The target is a 4'-phosphopantetheinyl transferase domain-containing protein from Treponema.

Target sequence: MTELWICRHNGLSSEQKRTQAKELLKTVLAERIPQCSPEQLLFEYGKYGKPHLKNKALQFNLSYTHGAYVIALSDSEIGADIERLRAAKPHVASRCFTDSEKRYLYQDMKQCDRRFYELWTQKEAYLKYTGQGFYCSPQSVDVLSLPIRDCLYTLTDDDMIISLCGRDVHPVSIYKVSLN

Starting minibinder: MSIKLTVREEGDTLIVEIEYTDEDGKKRTKTVELTDPKAVVKVPLGKGREADVFRDGKRVTLTEDVTLKL

Predicted structure:
Amino acid sequence: MTELWICRHNGLSSEQKRTQAKELLKTVLAERIPQCSPEQLLFEYGKYGKPHLKNKALQFNLSYTHGAYVIALSDSEIGADIERLRAAKPHVASRCFTDSEKRYLYQDMKQCDRRFYELWTQKEAYLKYTGQGFYCSPQSVDVLSLPIRDCLYTLTDDDMIISLCGRDVHPVSIYKVSLN
Amino acid sequence: MSIKLTVREEGDTLIVEIEYTDEDGKKRTKTVELTDPKAVVKVPLGKGREADVFRDGKRVTLTEDVTLKL
Repeated sequence: MTELWICRHNGLSSEQKRTQAKELLKTVLAERIPQCSPEQLLFEYGKYGKPHLKNKALQFNLSYTHGAYVIALSDSEIGADIERLRAAKPHVASRCFTDSEKRYLYQDMKQCDRRFYELWTQKEAYLKYTGQGFYCSPQSVDVLSLPIRDCLYTLTDDDMIISLCGRDVHPVSIYKVSLN
Repeated sequence: MSIKLTVREEGDTLIVEIEYTDEDGKKRTKTVELTDPKAVVKVPLGKGREADVFRDGKRVTLTEDVTLKL
């Protein structure tokens, strides 16, 4: 099972957004774990700072962008990344993308902005899925290669691009959340 | 409120089983058959609740709008 929770918000500070996301995460995790309340959840951090449940009853990953965040949930290891669609960043592509990825990026200049954020969110999701984050060079990973390509799922929601990485990223249930 | 999806392939058709909890707390299952590789189907889940089911090739996505109190 894989779930993606998308929460748009208006005017939350960075601290408020993280607090709300943590509360939503605990609510959703407790609902899916038999006989569990949010207060019973125990969190730990991996070697490179990735949070997880101590008992590993369910896997999750969080990502934040301006005015929104996502929570990915899965039975197996999961990484997620969200970005706003903007202009491509050529100096980031030069530093962080493989030659194969740069060829895909520049093959059609009409799609360059979208392809940039597709590749970028896919790389970030993959690195978070492995638990390595910033401790692995982005150029050491080619998101267009197998088997990595088969572990990725990318979607667009308005001006946001969201990538998931995991063993079971489809089928996916997507929940667009309004909080009262 | 978790929705569980199971997808199986029969020829060119994807059979999607949707397990959900209805408004009375009862477990329900609905089945949709998606033959068009770009199919979009609206699935009622009771009491004004509705999900969109999307097919893209062999991939299936369900989307639901949700209101929660934390």

Every structure and every change in binding described here is a computational prediction, untested by measurement.

Problem: Changing binder lysine 26 to asparagine, phenylalanine 54 to lysine and glutamate 64 to alanine would impair recognition of the target. True?

Solution: Not true; predicted recognition improves, and this variant replaces the starting design as the reference. Positions 26 and 54 make no lasting target contact. Position 64, in the binder's sixth strand, keeps its backbone hydrogen bonds to target Ile174 and Lys176. The contacts do not explain the gain, and no single edit can claim it.

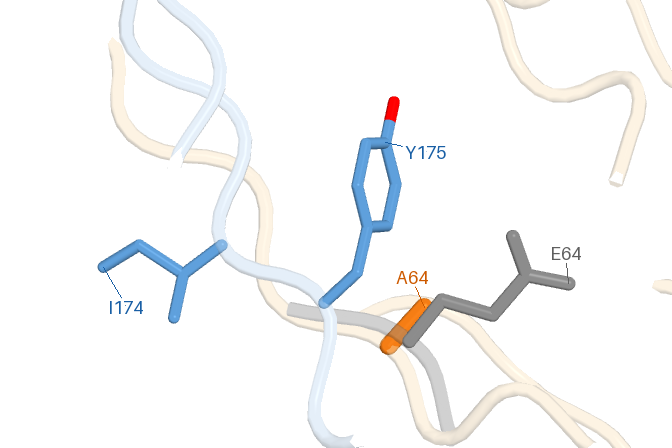
Glutamate 64 to alanine near target Ile174 and Tyr175, with the old side chain gray, the new one orange and target residues blue. In every panel, a dashed line is a polar contact in that particular model; some don't hold up in repeat predictions, and the text doesn't count them.

Problem: Does the variant with methionine 1 to phenylalanine, leucine 5 to glutamate and leucine 68 to asparagine hold the target more tightly?

Solution: Seemingly not; its predicted grip loosens greatly, and no reliable complex emerges. In the reference, binder Met1 and Leu68 both rest against target Trp5, while Leu5 grazes target Pro171. Replacing greasy leucines with polar residues may be costly, but the edits cannot be separated.

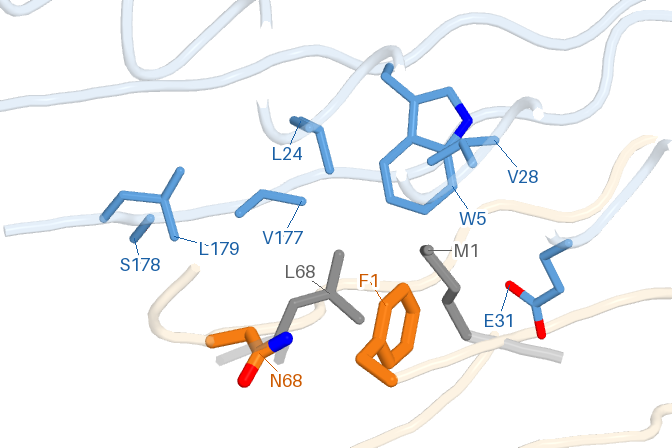
Leucine 68 to asparagine and methionine 1 to phenylalanine, with target Trp5, Leu24 and Glu31.

Problem: Do lysine 4 to arginine, valine 60 to lysine and leucine 62 to methionine together weaken or strengthen binding?

Solution: They weaken predicted binding severely, leaving the binder's placement uncertain. Binder Lys4 only brushes target Tyr175, but Val60 and Leu62 pair their backbones with the target strand at Val172 and Ile174. A charge at position 60 might disturb that pairing.

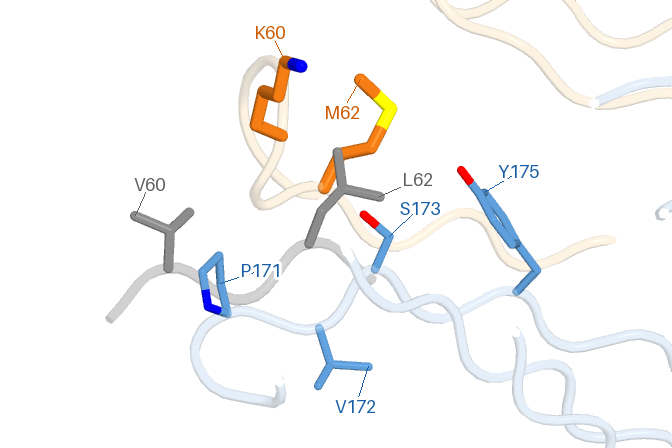
Leucine 62 to methionine and valine 60 to lysine, with target Pro171, Val172, Ser173 and Tyr175.

Problem: Can you tell me whether valine 60 to tyrosine improves or worsens binding?

Solution: It worsens it greatly in the model. The tyrosine leans on target Pro171, but the valine's backbone hydrogen bond to target Val172 disappears, and contacts along the binder's first strand shift. This end of the paired strands appears to suit compact, strand-favoring valine better than a large ring.

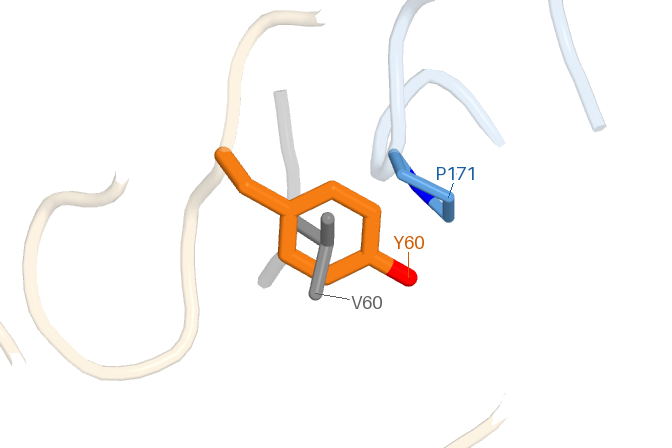
Valine 60 to tyrosine beside target Pro171.

Problem: Changing leucine 62 to phenylalanine would impair recognition. True?

Solution: Not true; predicted recognition stays steady, and the reference is unchanged. Phenylalanine keeps the backbone bonds to target Val172 and Ile174 and the contact with Ser173. It also reaches target Tyr175, while binder Thr61 loses touch with target Ile174. There seems to be room for a ring here, but no reward.

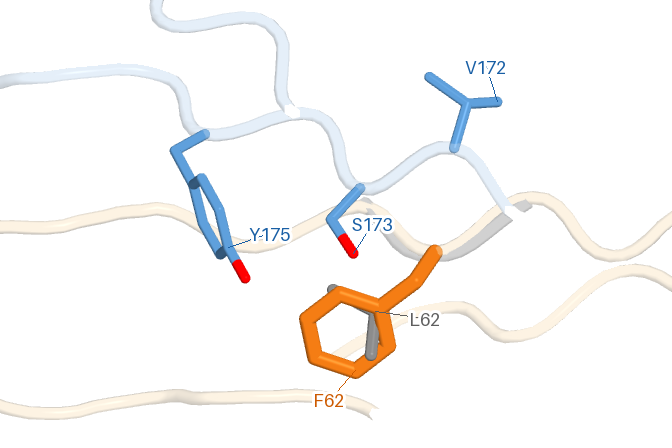
Leucine 62 to phenylalanine, with target Val172, Ser173 and Tyr175.

Problem: Does the alanine 64 to threonine variant hold the target more tightly?

Solution: Seemingly yes; predicted binding improves, and this becomes the reference. Threonine retains the backbone bonds to target Ile174 and Lys176 and adds side-chain contact with Tyr175. Binder Ile3 also regains a backbone bond to target Ser173. Threonine branches close to the backbone, which favors a strand, so it may steady the pairing as well as cover the target's ring.

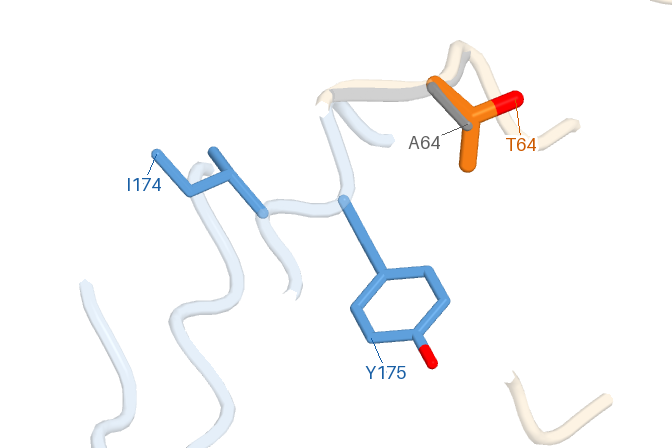
Alanine 64 to threonine, with target Ile174 and Tyr175.

Problem: Does isoleucine 3 to tyrosine weaken or strengthen binding?

Solution: Neither; the prediction is steady, so the edit is not kept. In the binder's first strand, both residues hydrogen-bond through their backbone to target Ser173 and Tyr175 and lie against Tyr175. An aliphatic or an aromatic side chain apparently serves.

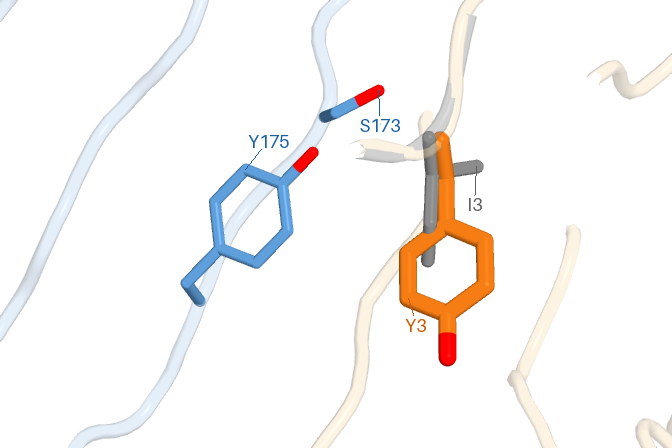
Isoleucine 3 to tyrosine, with target Ser173 and Tyr175.

Problem: Can you tell me whether leucine 68 to lysine improves or worsens binding?

Solution: It worsens predicted binding sharply. Lysine still touches target Trp5, reaches Val177 and even forms a salt bridge with Glu31. However, the backbone bond to target Asn180 is lost, as is binder Met1's bond to Glu31. The salt bridge probably cannot repay the cost of putting a charge in a hydrophobic site and loosening the strand's end.

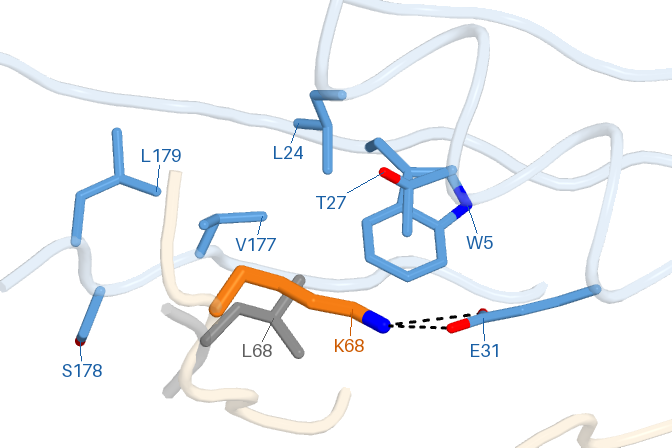
Leucine 68 to lysine, with target Trp5, Glu31, Val177 and Ser178.

Problem: Changing leucine 5 to methionine, threonine 61 to phenylalanine and threonine 64 to tryptophan would impair recognition. True?

Solution: True; predicted recognition is badly impaired. Positions 5 and 64 keep their contacts, but binder Phe61 trades target Ile174 for Tyr153, and binder Ile3 loses its side-chain contact with target Tyr175. Two large rings may crowd the paired strands, though neither is tested alone.

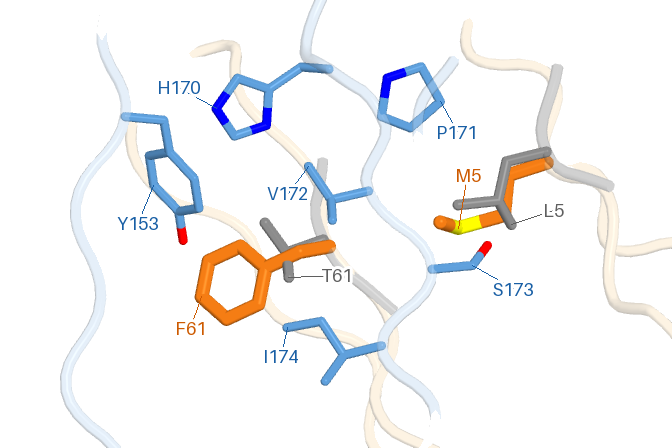
Threonine 61 to phenylalanine and leucine 5 to methionine, with target Tyr153, Pro171, Val172 and Ile174.

Problem: Does the aspartate 65 to glutamate variant hold the target more tightly?

Solution: Seemingly not; its predicted grip stays similar, and the reference stands. Either acid only skims target Lys176, so the extra length buys no salt bridge.

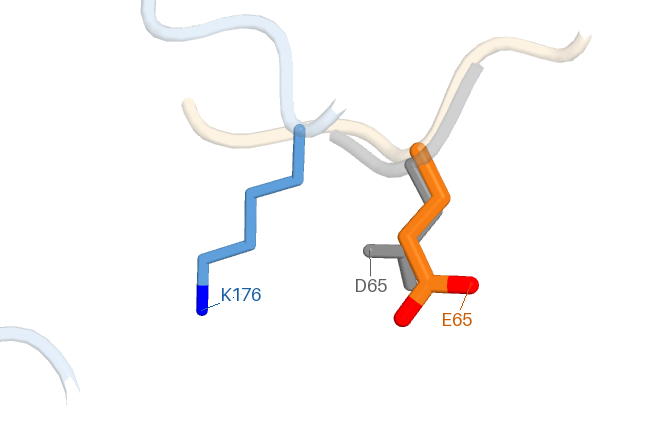
Aspartate 65 to glutamate near target Lys176.

Problem: Do methionine 1 to phenylalanine, arginine 59 to lysine and valine 66 to proline weaken or strengthen binding?

Solution: They weaken it greatly in the prediction, which yields no trustworthy arrangement. In the reference, binder Met1 bonds to target Glu31 and Arg32, Arg59 touches target His170, and Val66 pairs with target Lys176 and Ser178. Proline lacks the backbone hydrogen that such pairing needs, making it a likely but unproven cause.

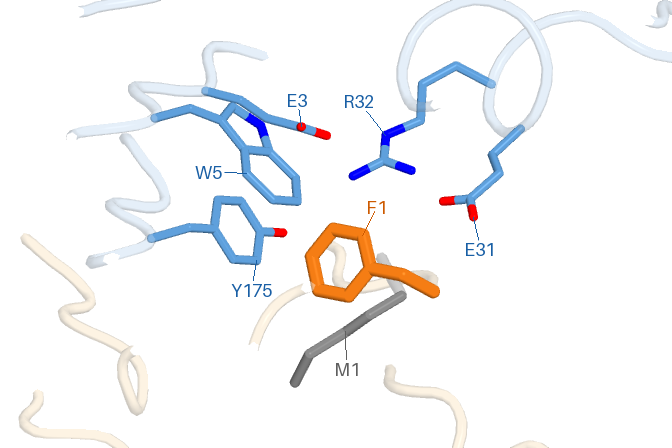
Methionine 1 to phenylalanine, laid onto the reference's pose, with target Trp5, Glu31 and Arg32.

Problem: Can you tell me whether valine 7 to isoleucine, aspartate 65 to phenylalanine and leucine 70 to tyrosine improve or worsen binding?

Solution: They worsen computed binding considerably. Position 7 stays against target Pro171, and binder Phe65 settles on target Lys176. But where the terminal Leu70 nestles among target Glu23, Leu24 and Leu179, tyrosine merely grazes Asn180, and binder Leu68 leaves target Trp5. Losing this hydrophobic anchor plausibly contributes.

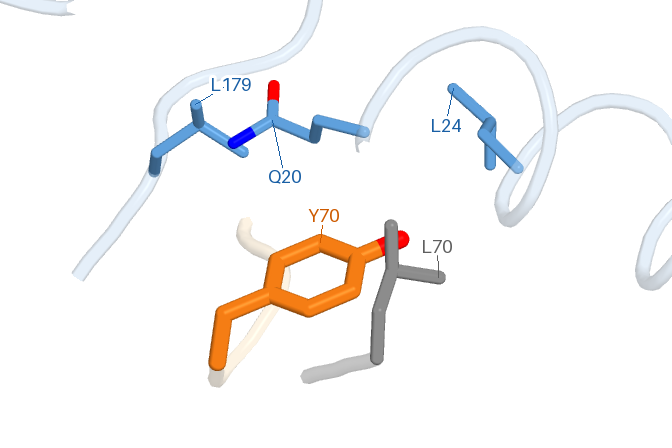
Leucine 70 to tyrosine, with the old binder laid onto the new pose, near target Gln20, Leu24 and Leu179.

Problem: Changing threonine 61 to leucine would impair recognition. True?

Solution: True; predicted recognition declines. Threonine sits against target Val172 and Ile174, whereas leucine keeps Ile174 but exchanges Val172 for Tyr153. Despite these hydrophobic neighbors, a larger, greasier side chain does not help, which suggests limited room.

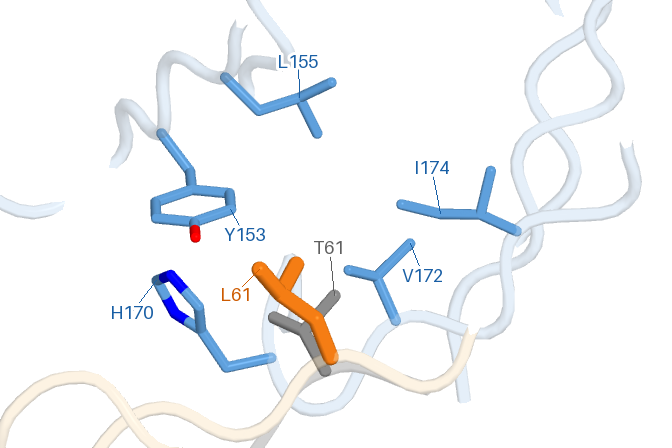
Threonine 61 to leucine, with target Tyr153, Val172 and Ile174.

Problem: Does the variant with serine 2 to tryptophan, aspartate 65 to tryptophan and valine 66 to glutamate hold the target more tightly?

Solution: Seemingly not; its predicted grip is far looser. The tryptophans gain contact with target Arg32 and Lys176, respectively. Binder Glu66 keeps valine's backbone bonds but loses its contact with target Tyr175, and binder Leu68 slips off target Trp5. The lost hydrophobic packing may outweigh the additions, though the blame cannot be divided.

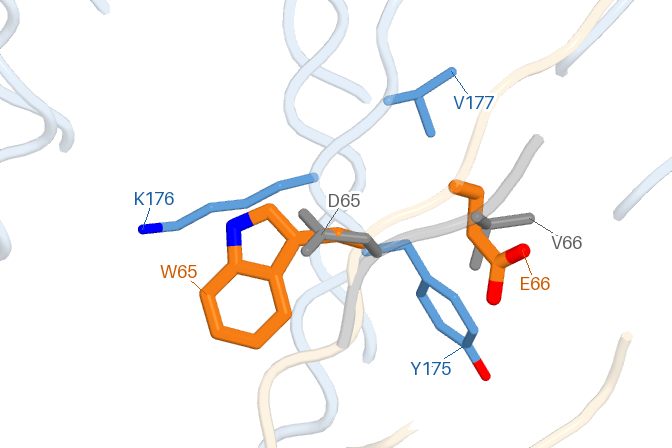
Valine 66 to glutamate and aspartate 65 to tryptophan, with target Tyr175, Lys176 and Val177.

Problem: Does threonine 61 to lysine weaken or strengthen binding?

Solution: It weakens predicted binding drastically, and the model finds no dependable way to seat the binder. A long, charged side chain replaces the threonine lying against target Val172 and Ile174. As with leucine, size may be the trouble, now compounded by a charge beside nonpolar residues.

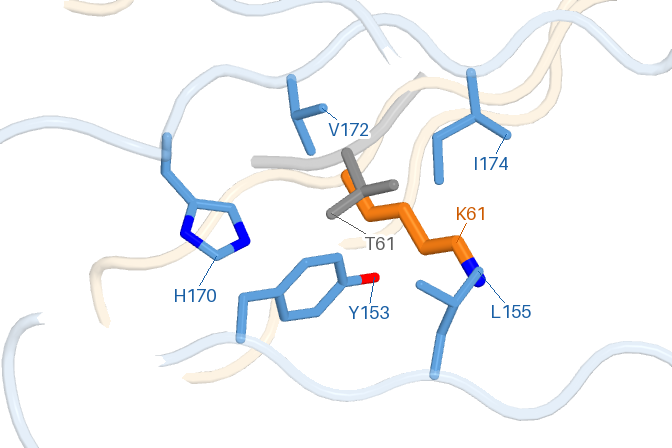
Threonine 61 to lysine, laid onto the reference's pose, with target Tyr153, Val172 and Ile174.

Problem: Can you tell me whether methionine 1 to histidine, leucine 5 to isoleucine and leucine 62 to valine improve or worsen binding?

Solution: Neither; the prediction looks neutral, and the reference stays. Positions 1 and 62 keep their backbone bonds, and binder Ile5 touches target Ser173 as well as Pro171. Binder Thr64 loses contact with target Tyr175 at no evident net cost, so that contact may not be threonine's whole advantage.

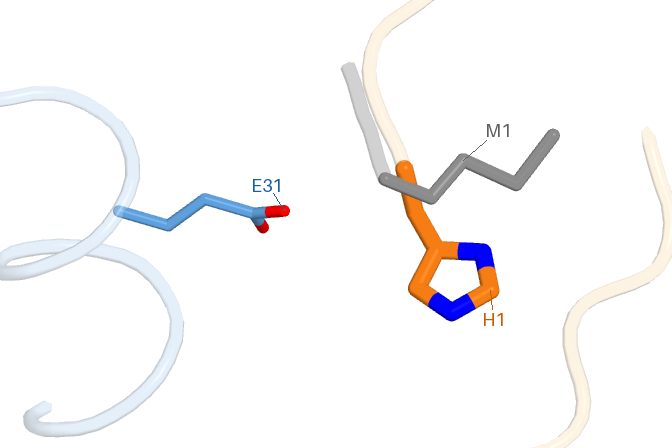
Methionine 1 to histidine beside target Glu31.

Problem: Changing leucine 5 to valine, leucine 62 to phenylalanine and threonine 67 to proline would impair recognition. True?

Solution: True; predicted recognition suffers heavily. Binder Val5 moves from target Pro171 to Tyr175, Phe62 loses the backbone bond to target Val172, and Leu68 leaves target Trp5. Phenylalanine 62 is tolerated alone, so suspicion falls on the other edits, especially proline. Binder Thr67 hardly meets the target, but a proline there could kink the strand.

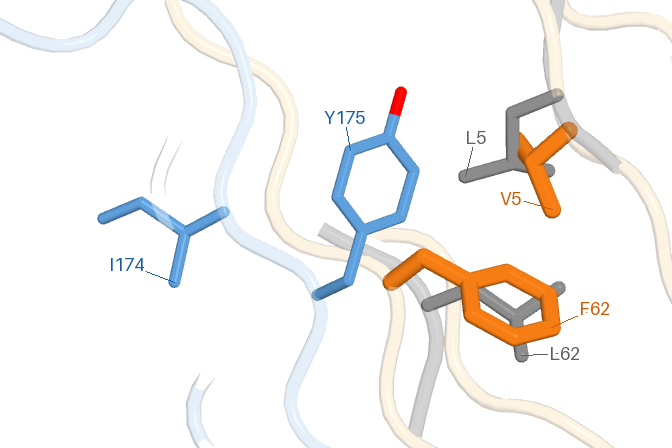
Leucine 62 to phenylalanine and leucine 5 to valine, with the old binder laid onto the new pose, near target Ile174 and Tyr175.

Problem: Does the variant with serine 2 to glutamate, threonine 61 to serine and threonine 64 to valine hold the target more tightly?

Solution: Seemingly not; its predicted grip stays similar, so it is not adopted. Binder Glu2 gains contact with target Arg32 but sits near the like-charged target Glu3. Serine at 61 only brushes target Val172 and Ile174, while valine at 64 reproduces threonine's contacts. Barring offsetting effects, position 61 tolerates shrinking and position 64 needs no hydroxyl.

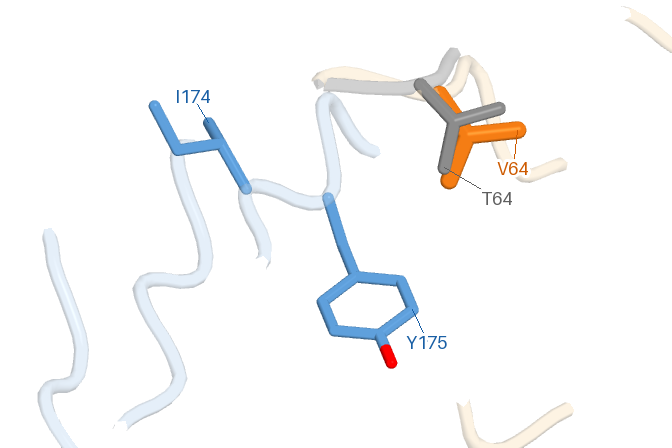
Threonine 64 to valine, with target Ile174 and Tyr175.

The best design overall is predicted to bind better than the start, with a confidently modelled interface. It carries lysine 26 to asparagine, phenylalanine 54 to lysine and, by way of alanine, glutamate 64 to threonine.

Final sequence: MSIKLTVREEGDTLIVEIEYTDEDGNKRTKTVELTDPKAVVKVPLGKGREADVKRDGKRVTLTTDVTLKL

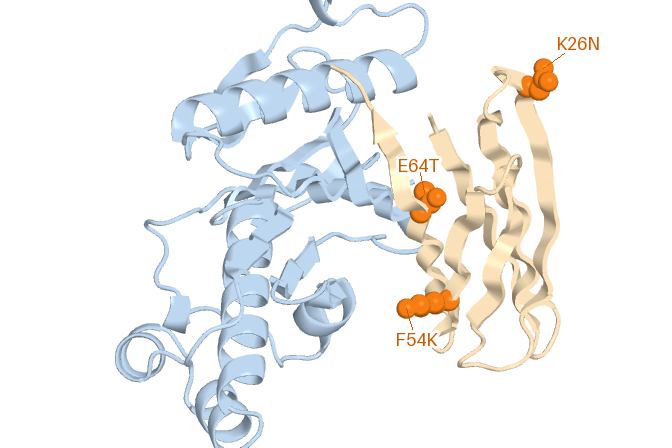
The final complex, with the target pale blue, the binder pale orange and side chains that differ from the start as orange spheres.

The predictions favor a binder whose sixth strand pairs with the target from Val172 to Asn180, through the backbones of binder positions 60, 62, 64, 66 and 68. On the binder, they prefer valine at 60, a small residue at 61 and a compact, branched one at 64, either threonine or apparently valine. Binder positions 3 and 62 accept aliphatic or aromatic side chains. Hydrophobic binder residues also seem worth keeping at 66 against target Tyr175, at 68 against target Trp5, and at 70 against target Leu24 and Leu179, although only 68 is tested alone.

The predictions disfavor bulk at binder positions 60 and 61, lysine at 61 or 68, and probably proline within the pairing strand. Added contacts, even a salt bridge, do not appear to make up for broken backbone pairing.